The binder, a nanobody, covered a surface made of short strands, neighbouring helices and loops on an Immunity protein 52 domain-containing protein from Archangiaceae. All structures and binding effects here were computed, and none was measured.

Target: MTTPVLVNVLKAMVLAWDPVFGVVASDELRWALRPERDPRGFAGWLTYVARARGDVPPLPPPVRAEQVEDKGSVMVLAPERLSASNPEHLALGRRVQEALDAKGLLRPVLS

Starting nanobody: QVQLQESGGGVVGPGGSLRLACAFSGRLSDNDRIAWFRQTPGEERDFVAAIRLGGGDTSYGDFVEGRFTITRDNAKNTVNLQMNFLKPEDTADYYCAARRAGFIVLGGHYWGQGTQVTVSS

Predicted starting complex, target first:
């Protein structure tokens, strides 16, 4: 499945379920970027944040953002799949995660 | 949809024990994880323990120091937290949370309503 197809799948799920957060990532990447003890979200290969959580800050290359109507932004961290075994992918994920954390965009989704 | 209900909280003296239960319903899989967090007023939720539903892999917060044990009861669809040697600083609201494993995940944790544990001196 190609990156553009996955972006469209995530956008469709956003439109259908109107979530505040969403992510496309392997479980290995998830645990590498955010330890279980931390209840915050994490920056996955594809990361969606609803507009209601706040504005997405400037992000480092090669990250690009796409809007989902008026609901929020999908961030594509790289054109290729992010892998937990790739140090450059981990460094990129951490940088994006830090930027989003600084704006409170990944704060826990509490009821 | 996943729903979680905590129970077993109460008041106990220092050194005492309590057993919390997290009853869960909805579609969870073997790779999903159930965790306990605790929270005191004005503070962020603090990690207590977690277990993977299918294999029983567990982890604990540093402050636990071997005093708590997390287990799954397959017959009852519950995850239990046995808390021994309780201290006044363990006083908090205890929440169970579920986090789905998977390649595409929407939302954050699913959270229960919480159960109060009070350790009074």
């Amino acid at each position: 499945m190609t990156t553009p197809v996955l972006v469209n799948v995530l956008k469709a799920m956003v439109l259908a379920w109107d979530p505040v957060f969403g992510v496309v990532a392997s479980d290995e990447l998830r645990w590498a970027l955010r330890p279980e003890r931390d209840p915050r979200g994490f920056a996955g290969w594809l990361t969606y944040v609803a507009r209601a959580r706040g504005d997405v800050p400037p992000l480092p290359p090669p990250v690009r953002a796409e809007q989902v109507e008026d609901k929020g932004s999908v961030m594509v961290l790289a054109p290729e799949r992010l892998s937990a075994s790739n140090p450059e992918h981990l460094a990129l994920g951490r940088r994006v995660q830090e930027a989003l954390d600084a704006k409170g965009l990944l704060r826990p989704v509490l009821s | 949809q996943v729903q979680l209900q905590e129970s077993g909280g109460g008041v106990v003296g220092p050194g005492g024990s309590l057993r919390l239960a997290c009853a869960f319903s909805g579609r969870l899989s073997d790779n999903d994880r159930i965790a306990w967090f605790r929270q005191t007023p004005g503070e962020e939720r603090d990690f207590v323990a977690a277990i993977r539903l299918g294999g029983g892999d567990t982890s604990y917060g540093d402050f636990v120091e071997g005093r708590f044990t997390i287990t799954r009861d397959n017959a009852k669809n519950t995850v239990n937290l046995q808390m021994n040697f309780l201290k006044p600083e363990d006083t908090a609201d205890y929440y169970c949370a579920a986090r789905r494993a998977g390649f595409i995940v929407l939302g954050g944790h699913y959270w229960g309503q919480g159960t109060q544990v009070t350790v009074s001196s």

Numbering runs sequentially along each chain, without an antibody scheme. At the start, the nanobody's CDR3 paired backbone to backbone with target F21, V23 and A25, while its CDR1, CDR2 and framework met the target's E36–P39 loop. Each mutant was compared with the parent, the best design up to that point.

## L106D

Following L106D, the nanobody was predicted to bind far more weakly. In the parent, this CDR3 leucine lay against target M13, W17 and P19, whereas the mutant could not be placed reliably on the target. Burying a carboxylate among these nonpolar residues was probably too costly.

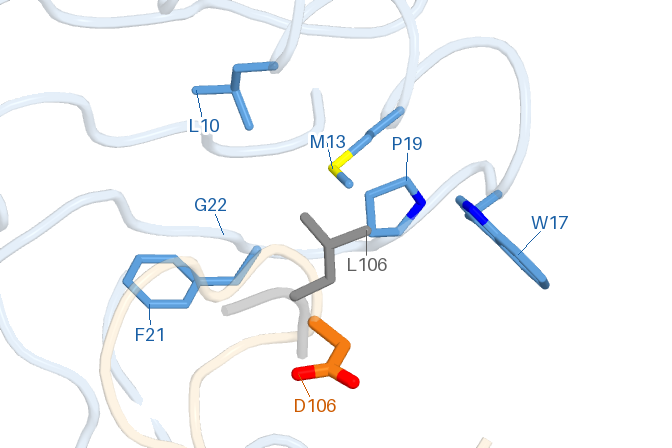
L106D near target M13, W17 and P19, with the old side chain gray, the new one orange and target residues blue. Here and below, any dashes link polar atoms that lie close in one sampled model; the text counts only contacts that most of the models share.

## L106F

Carrying L106F, the modelled complex appeared more stable, and this mutant became the parent. Phenylalanine kept target M13 and P19 and exchanged W17 for L10 and G22, suggesting that a broad ring filled the hydrophobic patch better. Binder R99 and G102 also gained hydrogen bonds, to target R34 and R30 respectively.

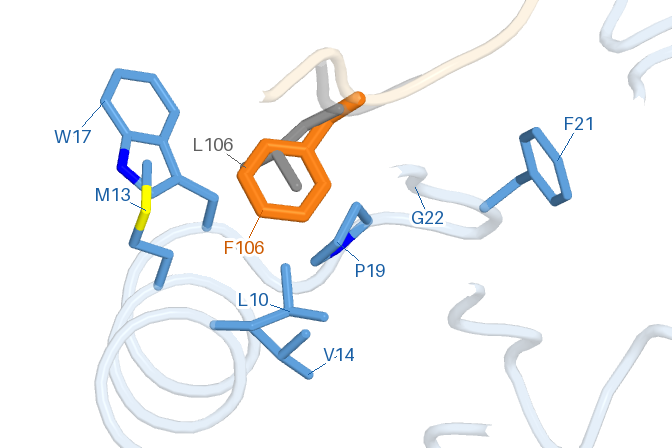
L106F among target L10, M13, P19 and G22.

## G108N

G108N enhanced predicted binding and was carried forward. The CDR3 glycine had only grazed target V109. Asparagine hydrogen-bonded to the backbone of target P39 and R40 and rested on G41, so a small amide seemed well suited to this loop's polar main chain.

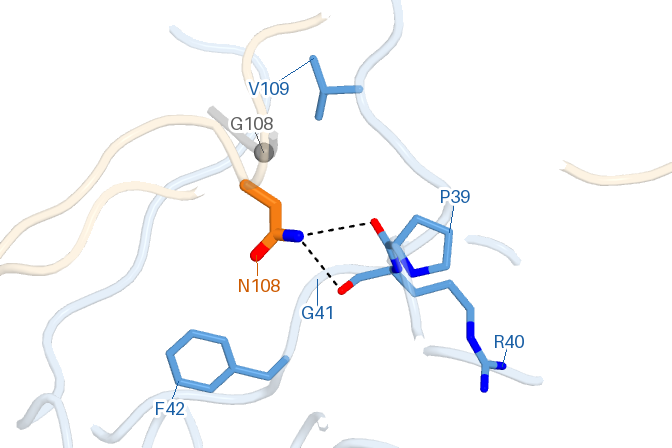
G108N beside target P39, R40 and G41.

## R99A

The computed change for R99A was a large decrease in binding. This CDR3 arginine had leaned on target W31 and hydrogen-bonded to the R34 backbone. Alanine has neither the reach nor a side-chain donor, which may explain why no dependable binding arrangement emerged.

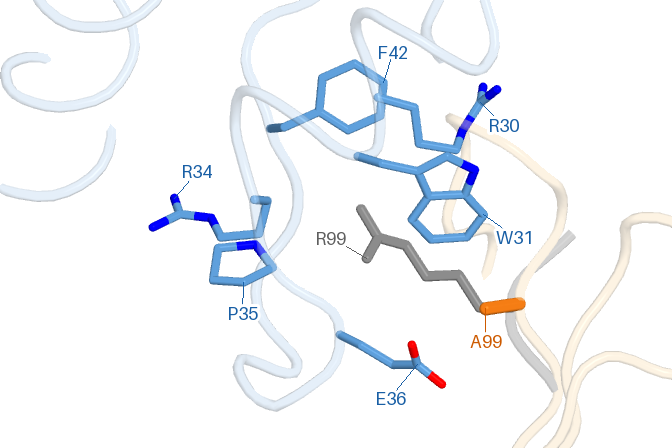
R99A, laid onto the parent's pose, near target W31 and R34.

## G107P

G107P was predicted to destabilize the complex greatly. The CDR3 glycine had shared a backbone hydrogen bond with target F21, while proline touched V109 instead. Proline lacks an amide hydrogen and restricts the backbone, so it probably disturbed the strand pairing. Binder R99 also lost target W31 and R34.

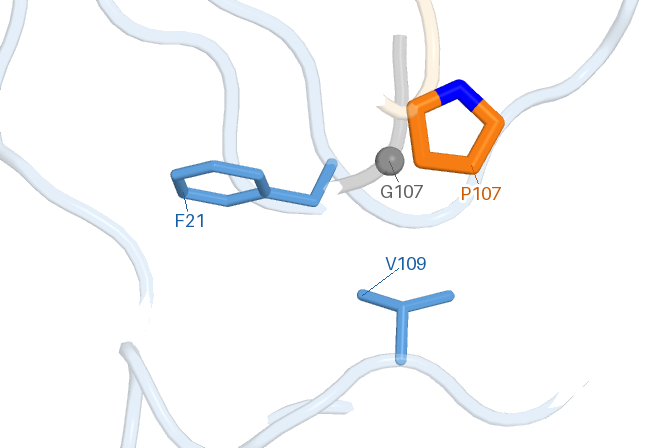
G107P near target F21 and V109.

## R99H

For R99H, the prediction was reduced binding. Histidine retained target W31 and both packed against and hydrogen-bonded to R30, but lost the bond to the R34 backbone. It apparently replaced only part of what the longer arginine supplied.

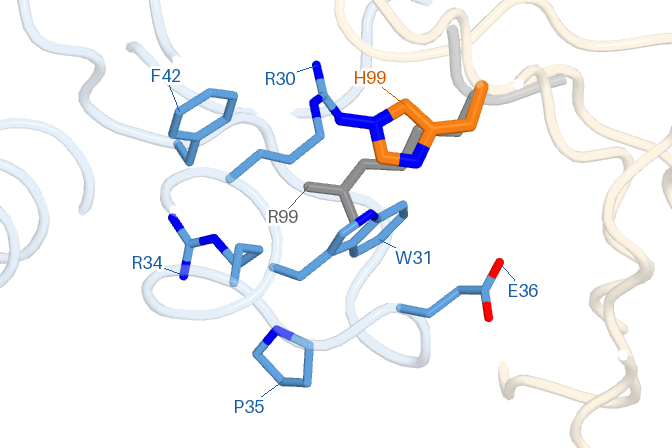
R99H near target R30, W31 and R34.

## N108V

With N108V, the nanobody was expected to bind more weakly. Valine nestled against target F21, R40 and G41, but its side chain could not make asparagine's hydrogen bonds to the P39 and R40 backbone. The added packing seemingly did not compensate.

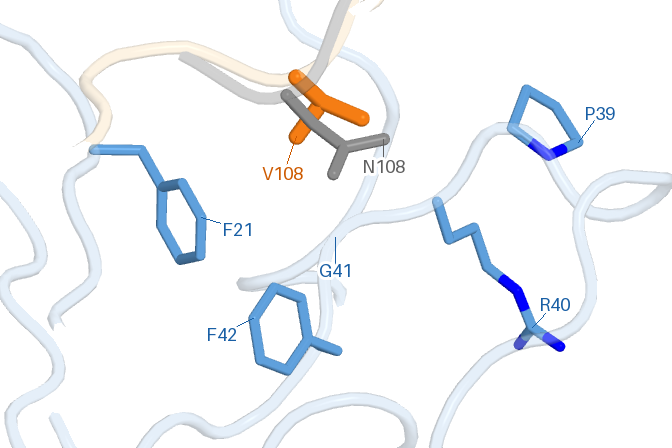
N108V beside target F21, P39, R40 and G41.

## F106M

The modelled F106M complex looked less stable than the parent's. Methionine touched the same target residues as phenylalanine: L10, M13, P19 and G22. Its flexible chain may have seated the loop less firmly, since binder N108 lost target R40 and G41, and binder R99 lost its bond to R34.

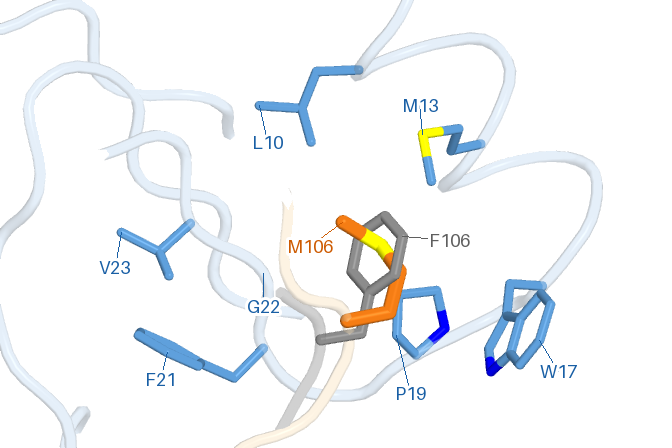
F106M among target L10, M13, P19 and G22.

## F106I

Predicted binding was sharply diminished by F106I. Isoleucine kept target M13 and P19 but missed L10 and G22, and binder N108 lost its hydrogen bonds to the target. Hydrophobicity alone was evidently insufficient, and a shorter, β-branched side chain probably fitted poorly.

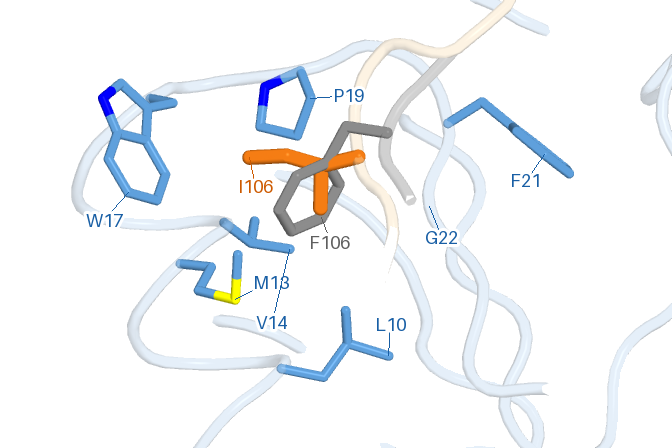
F106I among target L10, M13, P19 and G22.

## F103V

F103V brought a steep drop in computed binding. This CDR3 phenylalanine had packed against target L6, V24, A25 and R81. Valine preserved the backbone hydrogen bond with A25 but none of that packing, which pointed to the ring as an anchor.

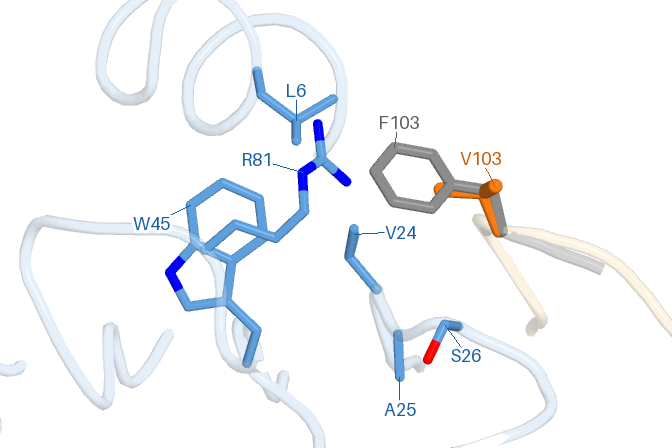
F103V near target L6, V24, A25 and R81.

## R99G

R99G was predicted to leave the complex far less stable. Removing the side chain took away the contact with target W31 and the bond to the R34 backbone, and the mutant had no credible position on the target. As with alanine, lost reach was a likely cause.

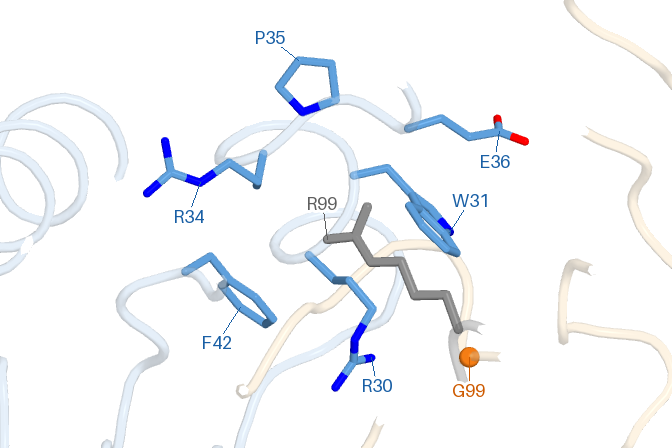
R99G, laid onto the parent's pose, near target W31 and R34.

## A101S

The prediction for A101S was stronger binding, making it the new parent. At this CDR3 position, alanine and serine alike only brushed target D27 and R30, so direct contacts did not explain the gain. Elsewhere, binder R99 added packing on target R30 and a bond to the P35 backbone, while binder N108 and H109 lost their bonds to the P39 backbone.

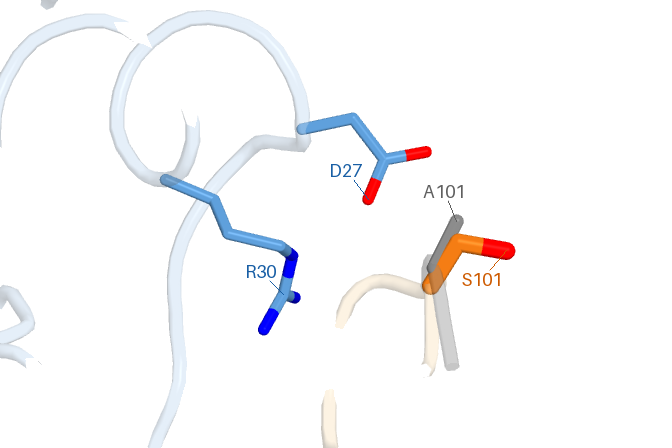
A101S near target D27 and R30.

## R100H

Following R100H, predicted binding was about as strong as before, and the parent was kept. The CDR3 arginine had hydrogen-bonded to target R30 through its own backbone, whereas histidine made only glancing contact with R30. The arginine side chain therefore seemed to contribute little.

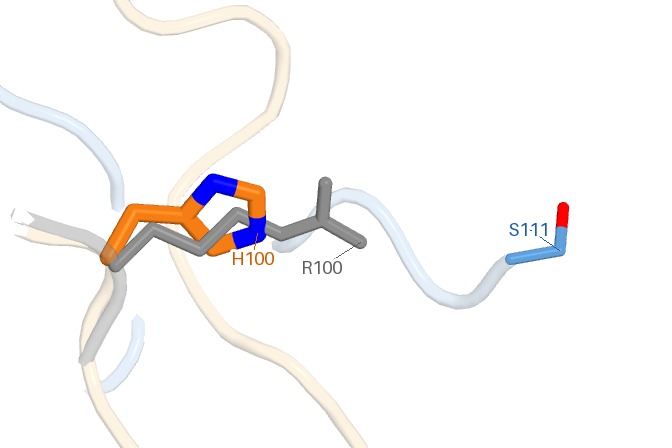
R100H shown with target S111.

## G107W

Carrying G107W, the modelled complex appeared much less stable. The backbone hydrogen bond with target F21 survived, but binder R45 lost target L110, and binder R99 traded its bonds to target R34 and P35 for one to E36. Together with proline, this suggested that the site needed glycine's small size or backbone freedom.

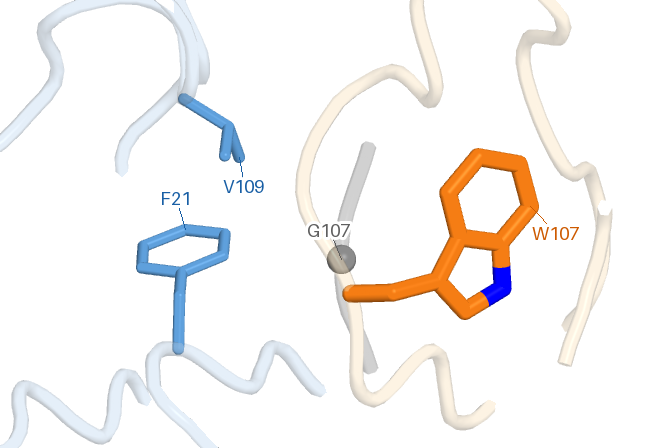
G107W near target F21 and V109.

## F103Y

Predicted binding was essentially unaffected by F103Y, which was not adopted. Tyrosine kept the packing on target V24 and A25 and the backbone bond with A25. It lost packing on L6, W45 and R81 but hydrogen-bonded to R81, apparently an even trade.

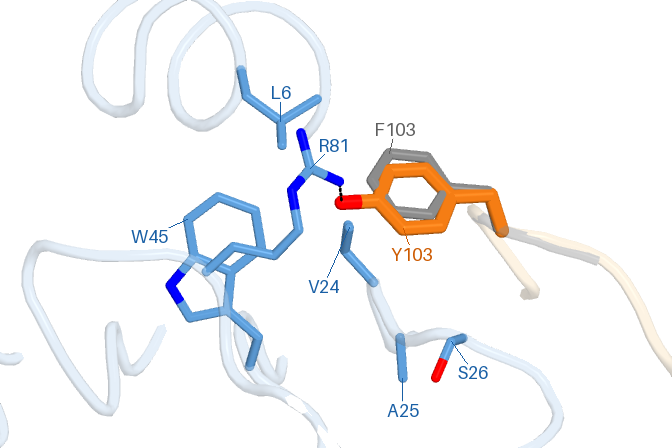
F103Y near target L6, V24, A25, W45 and R81.

## G102T

The computed effect of G102T was a decrease in binding. The CDR3 glycine's backbone had hydrogen-bonded to target D27 and R30, while threonine merely skimmed A25 and R30. Binder R99 also lost its bonds to target R34 and P35. A branched side chain may have hindered the loop shape that glycine allowed.

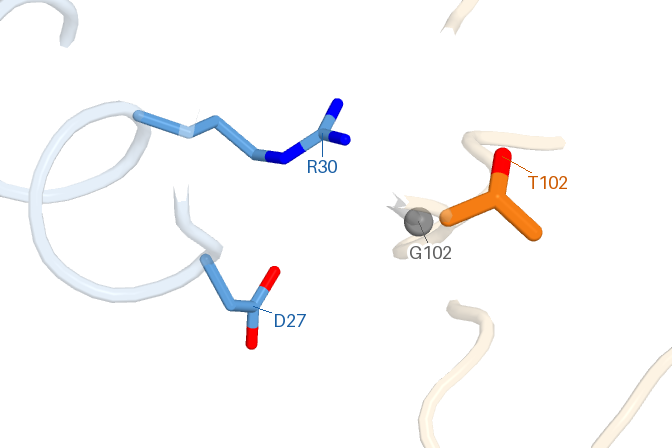
G102T near target D27 and R30.

## The resulting design

The best design combined L106F, G108N and A101S. It was predicted to bind far better than the starting nanobody, with a confidently modelled interface.

Final sequence: QVQLQESGGGVVGPGGSLRLACAFSGRLSDNDRIAWFRQTPGEERDFVAAIRLGGGDTSYGDFVEGRFTITRDNAKNTVNLQMNFLKPEDTADYYCAARRSGFIVFGNHYWGQGTQVTVSS

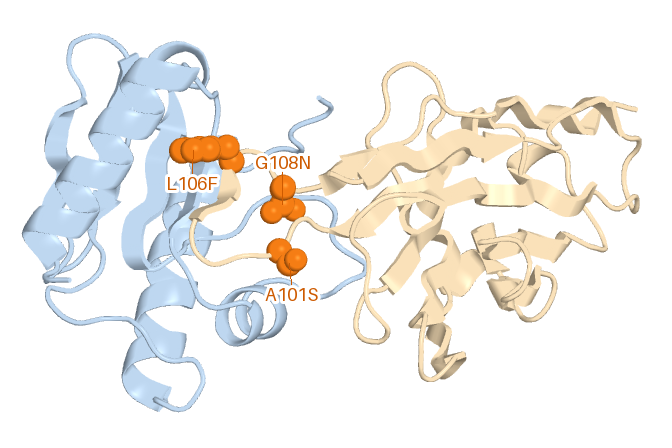
The whole final complex, with the target pale blue, the binder pale orange and the side chains that differ from the start as orange spheres.

## What the target wants from a binder

The predictions favored a CDR3 paired with target F21, V23 and A25 and anchored by aromatic side chains. Binder position 106 did best with phenylalanine against target L10, M13, P19 and G22. Position 103 accepted phenylalanine or tyrosine beside target V24 and A25.

Around the target's loop, they favored arginine at binder position 99, reaching W31 and the backbone of R34, P35 and D38, and asparagine at 108, bonding to the R40 backbone. Serine was preferred at 101 for unclear reasons, and 100 tolerated histidine. Binder R33 and S59 held target E36, and binder W111 lay on target P39 and L110, but these were never varied.

The predictions argued against acidic or aliphatic replacements for binder F106, valine at 103 or 108, shorter side chains at 99, and replacing the glycines at 102 and 107.